# Designing a minibinder for a radical SAM protein

How can a small protein cover an oily patch that is bordered by charges? That is the problem posed by this site on the TatD family nuclease-associated radical SAM protein from Acidaminococcus. It combines a strand, a neighbouring helix and a fringe rich in lysine and arginine.

Target sequence: MRKELVFCGYGEPTCALHLMLQTARYVKKIHPQLKLRVNTNGLGNLENRRDIVPDLAQVLDAVSISLNAPDEADYNKVTRPTLPGAYEAMLDFARECRKTIPDTRMTVVDVLPPEQIEASRKVAESCGIKLRVRHFS

Starting binder: QELSIALKAARVPSRRFKSGKVTLYLLEARRDPSGRLYLFGLYVKDEDDEDDEEEARRAFRRIRRELARQ

Predicted structure:
């Protein structure tokens, strides 16, 4: 059974970008068989003020991006971003990841009504990405 | 443990936690000027194991709560 190593955090792993990339590069050298993944809110380009996807693509095998809502209004209520345009920035980030990281996923939690899950699936499909529904805990 | 050795060799400080079949490593914990606690870490599990994924999420939340009380 293949193992995976997942980067995670509170405050967003891409805010610790340098440390994450340093760790990923070394782990990949020593344990090339590990699947490396990050769980991210998708705002890393805004947070770092540059396109970070090429850096991620060099070391990560997978990215899981928190979509969380089927439109910007609901996204803003749930996530309360501090900068305007966060929803579209997250979608743009996902589209860039899809181009260079084959295992790019988007997620919503299972407490969403079925109508909203389906609407979210269409949003993910518009990015070329398969939606995953995960357990809310 | 192989990952602990790799982290030491990369000079990445880490604290190791075990929860069920999941091993977690806390790499950074800091407070911003407003007092908000930021955690950065990683965990290792079997690929696509949803039960272990959920266990890892619960364990990391417990770590966050414990550190927030300090």
């Amino acid at each position: 059974m293949r193992k995976e190593l997942v980067f995670c955090g509170y405050g967003e792993p891409t805010c610790a970008l340098h440390l994450m990339l340093q760790t990923a590069r070394y782990v990949k050298k020593i344990h090339p068989q590990l699947k490396l993944r990050v769980n991210t809110n998708g705002l890393g380009n805004l947070e770092n003020r540059r396109d970070i996807v090429p850096d991620l693509a060099q070391v990560l095998d997978a990215v899981s991006i928190s979509l969380n809502a089927p439109d910007e209004a609901d996204y803003n209520k749930v996530t309360r971003p501090t900068l305007p345009g966060a929803y579209e920035a997250m979608l743009d980030f996902a589209r860039e990841c899809r181009k260079t990281i084959p295992d790019t996923r988007m997620t919503v939690v299972d407490v969403l009504p079925p109508e909203q899950i389906e609407a979210s699936r269409k949003v993910a499909e518009s990015c070329g990405i398969k939606l995953r529904v995960r357990h809310f805990s | 443990q192989e990952l602990s050795i790799a982290l030491k060799a990369a000079r990445v400080p880490s604290r190791r936690f075990k929860s069920g079949k999941v091993t977690l490593y806390l790499l950074e914990a800091r407070r911003d000027p407003s007092g908000r606690l930021y955690l950065f870490g990683l965990y290792v599990k079997d690929e696509d194991d949803e039960d272990d994924e959920e266990e890892a999420r619960r364990a990391f939340r417990r770590i966050r709560r414990e550190l927030a009380r300090q």

The 70-residue binder lays its third strand along the target's strand, with its two helices touching the surface on either side. Nothing here is measured: the structures are predictions, and each effect comes from comparing modelled interfaces. Every variant is judged against the parent, the best design so far, and substitutions always refer to the binder.

## 1. D46→Y + E54→S + F60→Y

What happens when two acids and a phenylalanine give way to hydroxyl-bearing residues? The predicted effect is negative, and the parent stays.

At the end of the third strand, Y46 still touches target M1 and K3 but cannot keep the aspartate's salt bridge to K3. In the second helix, S54 only grazes target H135. Y60 adds a hydrogen bond to the backbone of target C8, apparently too little to compensate.

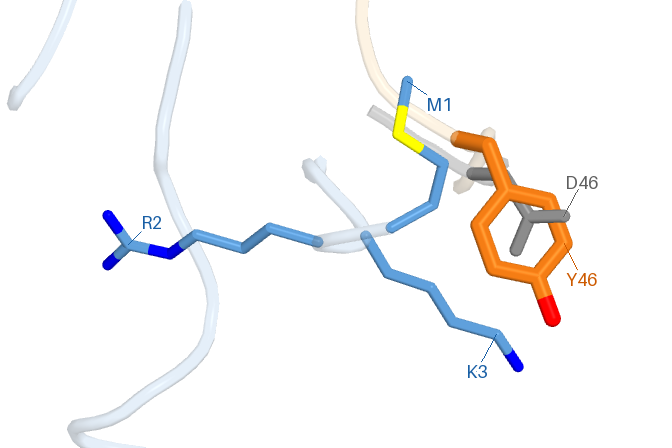
D46→Y beside target M1, R2 and K3, with the old side chain gray, the new one orange and target residues blue. Here and below, any dashes link polar atoms that lie close in one sampled model; the text counts only contacts that most of the models share.

## 2. A6→V + G41→I + E47→V + F60→I

How do four branched, nonpolar side chains fare? Their predicted effect is positive, and this variant becomes the parent.

I41 keeps the third strand's backbone pairing with target C8 and adds contact with G9. In the following loop, V47 gives up a salt bridge to target K35 but lies against R2, K3 and E4. The binder's V6 meets target V27 instead of I30, and I60 reaches target Y10. Added nonpolar contact plausibly helps, though no substitution can be credited alone.

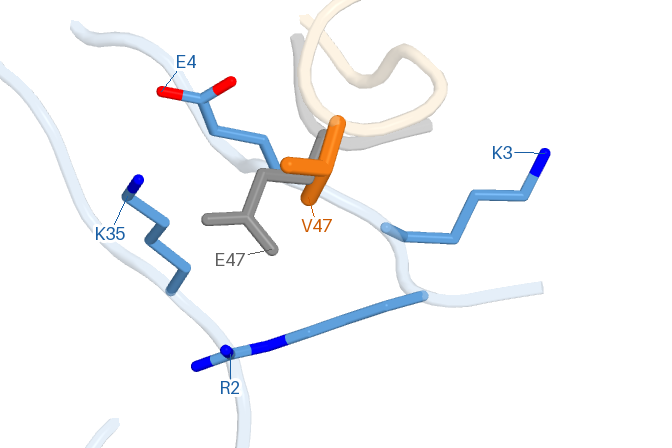
E47→V with target R2, K3, E4 and K35.

## 3. R11→G + L42→F + I60→F

What about a loop glycine and two phenylalanines, one of them restoring the original residue? The predicted effect is positive, so all three are carried forward in a new parent.

F42, in the third strand, keeps target L5 and F7, loses target V6 and reaches T23 on the target's helix. Its ring may help span the two elements. F60 rests on target G9 and Y10, while G11 replaces an arginine that had no lasting contact. Their separate shares are unknown.

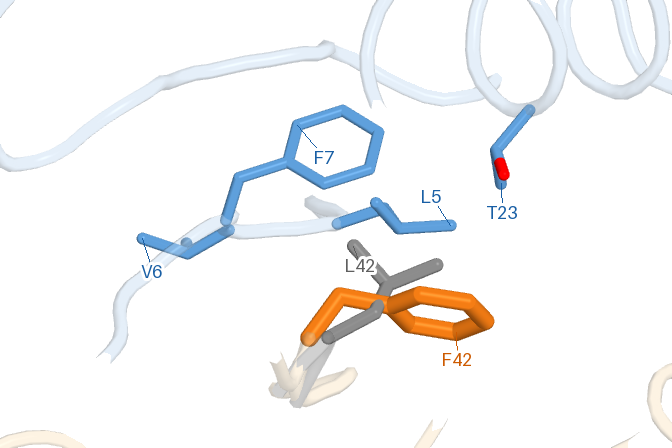
L42→F among target L5, V6, F7 and T23.

## 4. L3→F + Y38→F + V44→R + R64→G

How does the binder respond to an arginine in its third strand, alongside three other changes? The predicted effect is strongly negative.

V44 lay against target K3 and L5. R44 instead forms a salt bridge with target E4, but sits near the like-charged R37. F3 gains nonpolar contacts, whereas F38 and G64 only brush the target. The whole binder shifts and L39 loses its backbone pairing with target Y10, so the cause is hard to localize.

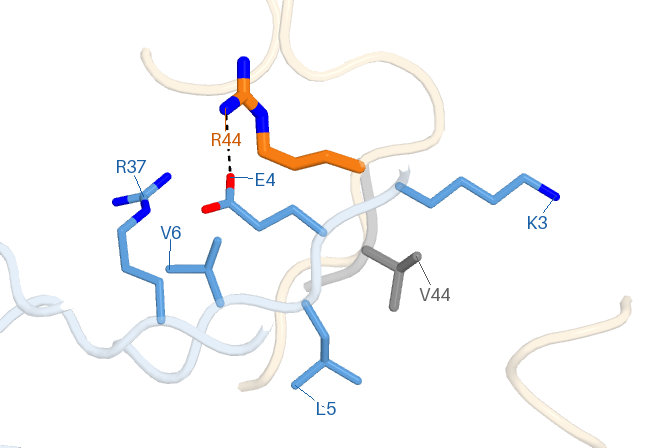
V44→R with target K3, E4, L5, V6 and R37.

## 5. A9→E + L39→P + R57→E

What do two glutamates and a strand proline bring? Together they have a large negative predicted effect.

E57, in the second helix, turns a repulsion with target R134 into a salt bridge, and position 9 stays out of contact. Proline, however, has no backbone NH, and P39 loses the pairing that L39 made with target Y10. That is the likeliest cost.

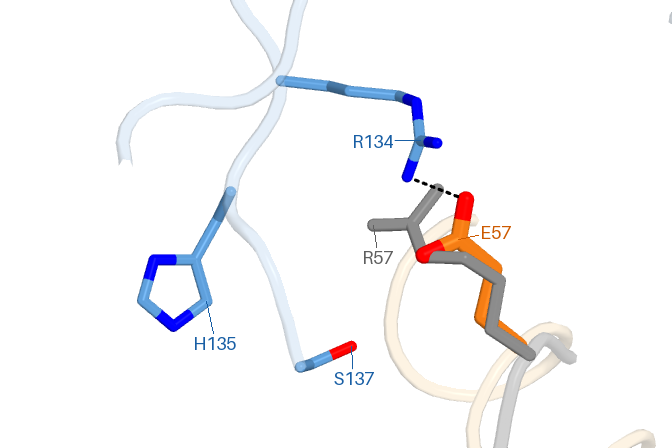
R57→E near target R134, H135 and S137.

## 6. L3→M + F42→V + R57→E

Does the same charge reversal behave differently with methionine and valine as partners? The predicted effect is about neutral, and the parent is kept.

E57 again pairs with target R134, and M3 settles against target L5 and V27. V42 holds target L5 and F7 but falls short of T23. Gains and losses may cancel. The result also suggests that E57 was not the main trouble in variant 5.

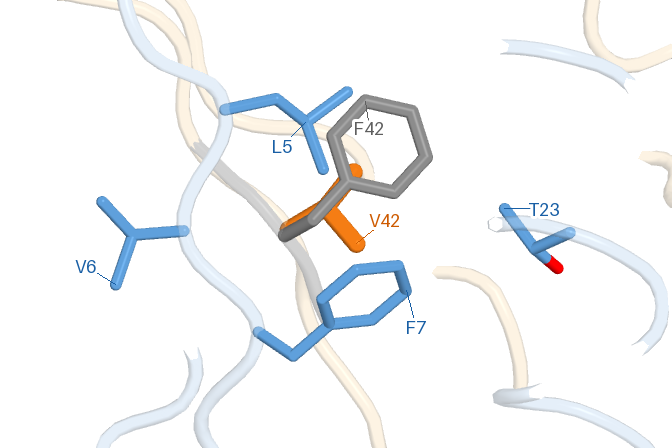
F42→V among target L5, V6, F7 and T23.

## 7. L3→S + D46→K + V47→N + E54→S

What follows from placing polar or basic residues at these four positions? The predicted effect is sharply negative.

K46 removes the salt bridge to target K3 and brings a positive charge to a basic region. N47 loses both the valine's packing and its backbone pairing with target R2, while S3 and S54 make little or no contact. This end of the paired strand seems to come loose.

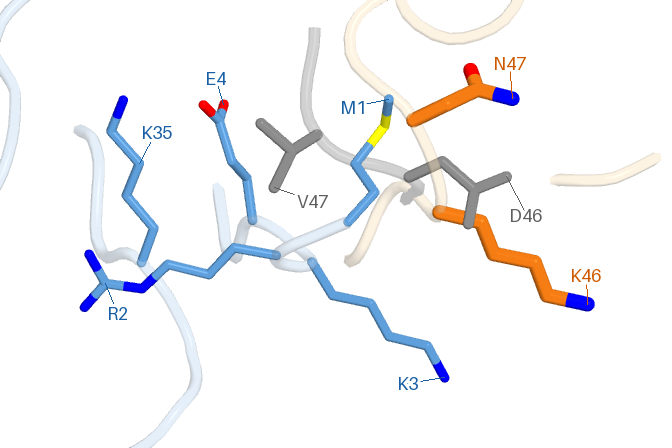
V47→N and D46→K with target M1, R2, K3, E4 and K35.

## 8. E2→S + A29→P + L39→P

How do prolines in the second and third strands fare, with a serine near the N-terminus? The predicted effect is heavily negative.

Positions 2 and 29 have no steady hold on the target before or after. P39 touches target Y10 but again forfeits the backbone pairing, echoing variant 5. P29 may also strain the binder's own sheet.

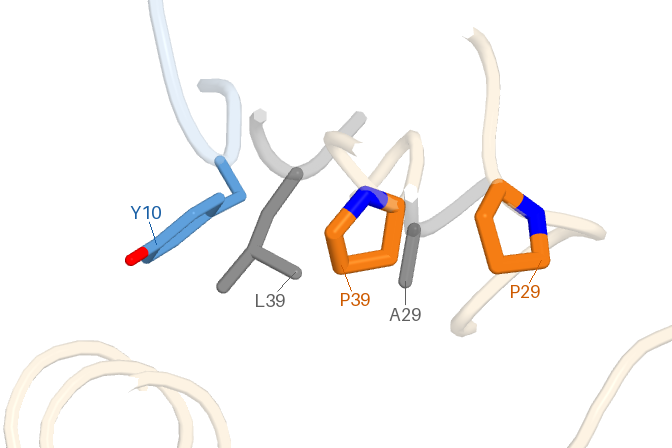
L39→P and A29→P, shown with target Y10.

## 9. L37→F + Y38→I + Y43→F + R64→E

What if the third strand sheds two hydroxyls and gains a ring at 37, while position 64 reverses charge? The predicted effect is negative.

F43 retains its contacts with target V6 and C8 but lacks the hydrogen bond to N39. I38 only skims target G11, while positions 37 and 64 meet target Y10 much as before. The binder's D48 also loses its bonds to target E4 and R105. These polar losses could explain the decline.

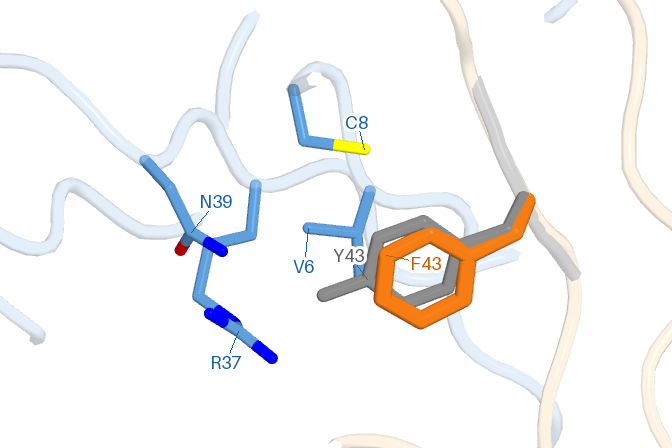
Y43→F with target V6, C8, R37 and N39.

## 10. V6→Y + L7→Q + E53→F + R64→Q

What comes of changing both helices at once? A strongly negative effect is predicted.

In the first helix, Q7 abandons the leucine's contact with target Y26 and V27, and Y6 moves from target I30 to L34. In the second, F53 trades a salt bridge with target R37 for contact with R134, while Q64 stays on target Y10. Losing both nonpolar packing and a charge pair probably contributes.

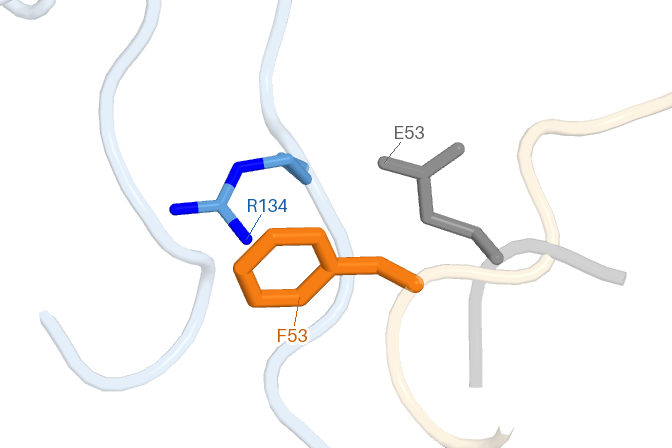
E53→F near target R134, with the old binder laid onto the new pose.

## 11. D46→L + F60→Y + R61→L

How does a tyrosine fare when two charged residues become leucines? The predicted effect is negative, by a wide margin.

L46 touches target M1 and K3 without the salt bridge, and L61 loses the arginine's hydrogen bond to the backbone of target S137. Y60 gains one to the backbone of target Y10, but the binder's L39 switches its pairing from there to G11. The strands may now align less well.

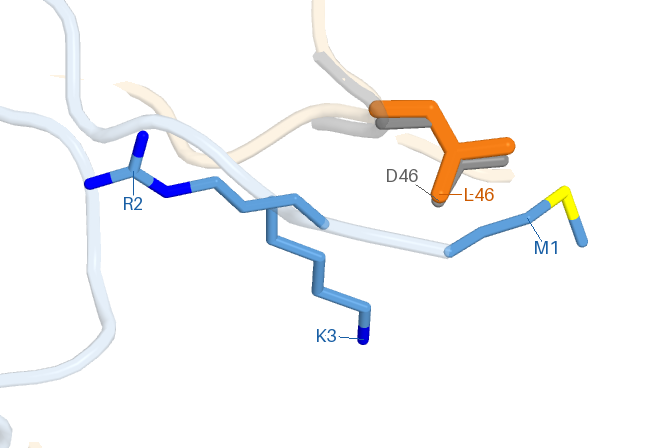
D46→L beside target M1, R2 and K3.

## 12. E28→G + F42→D + K45→M + D48→S

What happens when three charges are removed and another is placed mid-strand? The predicted effect is strongly negative, and the binder can no longer be placed with confidence.

Only the old contacts can guide us. D42 would put a charge where phenylalanine met the nonpolar target L5 and F7. M45 and S48 cannot make the former salt bridges to target E4 and R105, and G28 has no side chain to offer target L19.

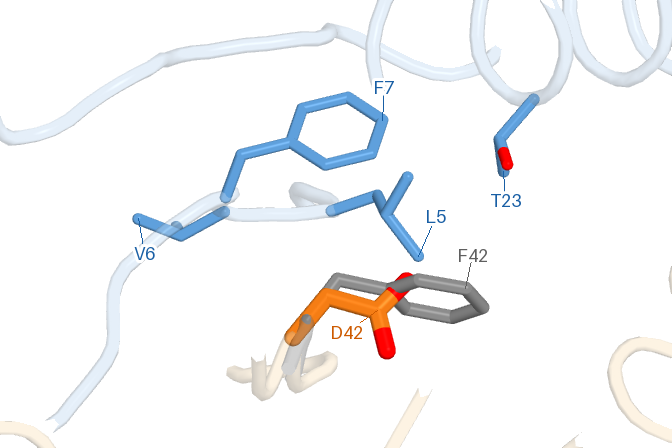
F42→D, shown with target L5, V6, F7 and T23.

## 13. L3→Y + L39→A + F42→K + E54→L

And with the opposite charge at 42, joined by three uncharged replacements? Here too the predicted effect is strongly negative, with no reliable binding arrangement.

A39 could in principle still pair with target Y10, and positions 3 and 54 had only peripheral contacts. K42 is therefore the main suspect: a charge of either sign probably suits target L5 and F7 poorly, although neither is tested alone.

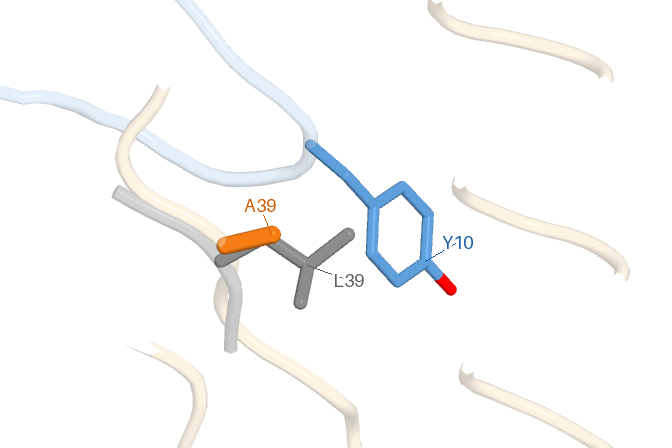
L39→A, shown with target Y10.

## 14. L7→Y + A10→P + F40→L + E54→Y

How do two tyrosines, a helix proline and a strand leucine combine? Their predicted effect is negative.

L40 keeps target P13 and A16 and adds L19 and M20, while Y54 adds target S137. Yet Y7 and P10 both lose target Y26, and the binder's V6 leaves target I30. The first helix, perhaps distorted by proline, seems to give up more than is gained elsewhere.

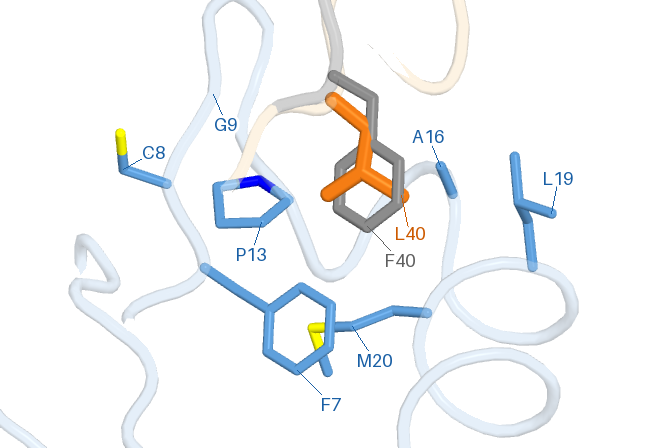
F40→L with target F7, C8, G9, P13, A16, L19 and M20.

## 15. L27→R + Y43→V + D46→W + R64→Y

What if one aromatic residue is removed, two are added and the second strand gains an arginine? The predicted effect is large and negative.

V43 keeps its backbone pairing but loses the tyrosine's side-chain contacts with target V6, C8 and N39. R27 retains target L19 but not T23. W46 spreads over target M1, R2 and K3 without a salt bridge, and Y64 stays on target Y10. Backbone pairing alone appears insufficient.

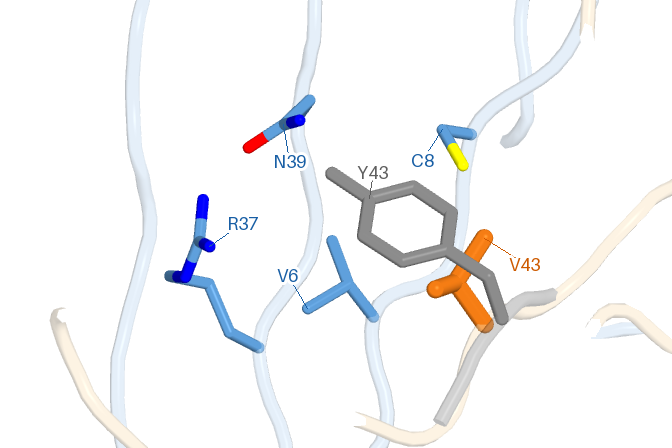
Y43→V with target V6, C8, R37 and N39.

## 16. E28→I + F60→Q + R61→T

How do two neutral polar residues in the second helix fare with an isoleucine in the second strand? The effect is predicted to be strongly negative.

Q60 touches target C8 instead of G9 and Y10, and T61 loses the hydrogen bond to target S137. Though nonpolar, I28 hardly reaches target L19, which the binder's L27 also releases. Both flanks of the interface seem to weaken.

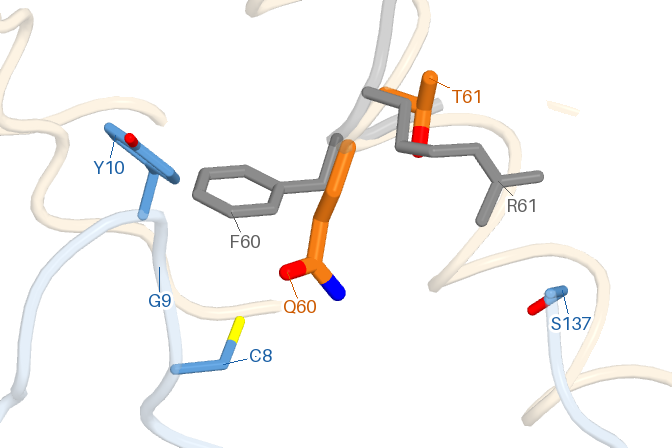
F60→Q and R61→T with target C8, G9, Y10 and S137.

## 17. V12→Y + L39→W + F40→H

What do three new rings do in a loop and the third strand? Their predicted effect is steeply negative.

W39 keeps the pairing with target Y10, and Y12 moves from target Q22 to L19. H40 leaves target P13 and A16 for F7, L19, M20 and T23, while the binder's F42 loses T23. A polar ring may suit these largely nonpolar surroundings poorly, but the contacts do not settle the cause.

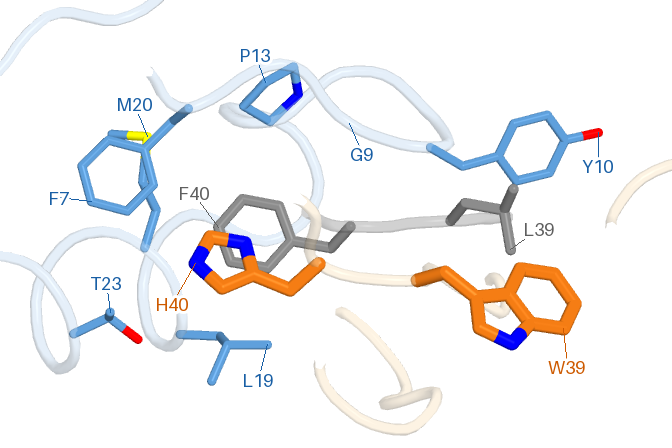
F40→H and L39→W with target F7, G9, Y10, P13, L19, M20 and T23.

## What the target asks of a binder

The best design is variant 3, which carries A6→V + R11→G + G41→I + L42→F + E47→V relative to the start. Its predicted interface is confident and far better than the original.

Final binder: QELSIVLKAAGVPSRRFKSGKVTLYLLEARRDPSGRLYLFIFYVKDVDDEDDEEEARRAFRRIRRELARQ

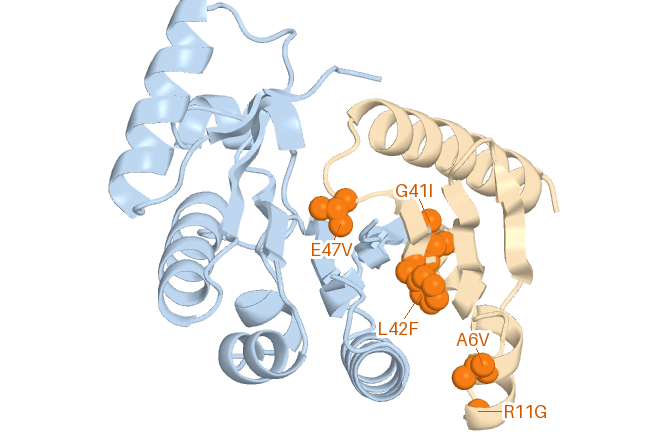
The final complex, with the target pale blue, the binder pale orange and side chains that differ from the start as orange spheres.

The predictions favor an unbroken binder strand whose positions 39, 41, 43, 45 and 47 pair with the backbone of target Y10, C8, V6, E4 and R2. Along it they favor nonpolar side chains at 40, 41, 42, 44 and 47, and a tyrosine at 43 that both packs and hydrogen-bonds. On the flanks, nonpolar binder residues at 6, 7, 10 and 27 cover the target's helix, and phenylalanine or isoleucine at 60 meets target G9 and Y10.

Charges are best kept at the rim, where binder K45, D46, D48 and E53 pair with target E4, K3, R105 and R37, respectively. The predictions argue against proline at 39, a charge at 42, loss of the acid at 46 and changes that pull the first helix away. Because every variant combines substitutions, these preferences are inferences, firmest where a pattern recurs.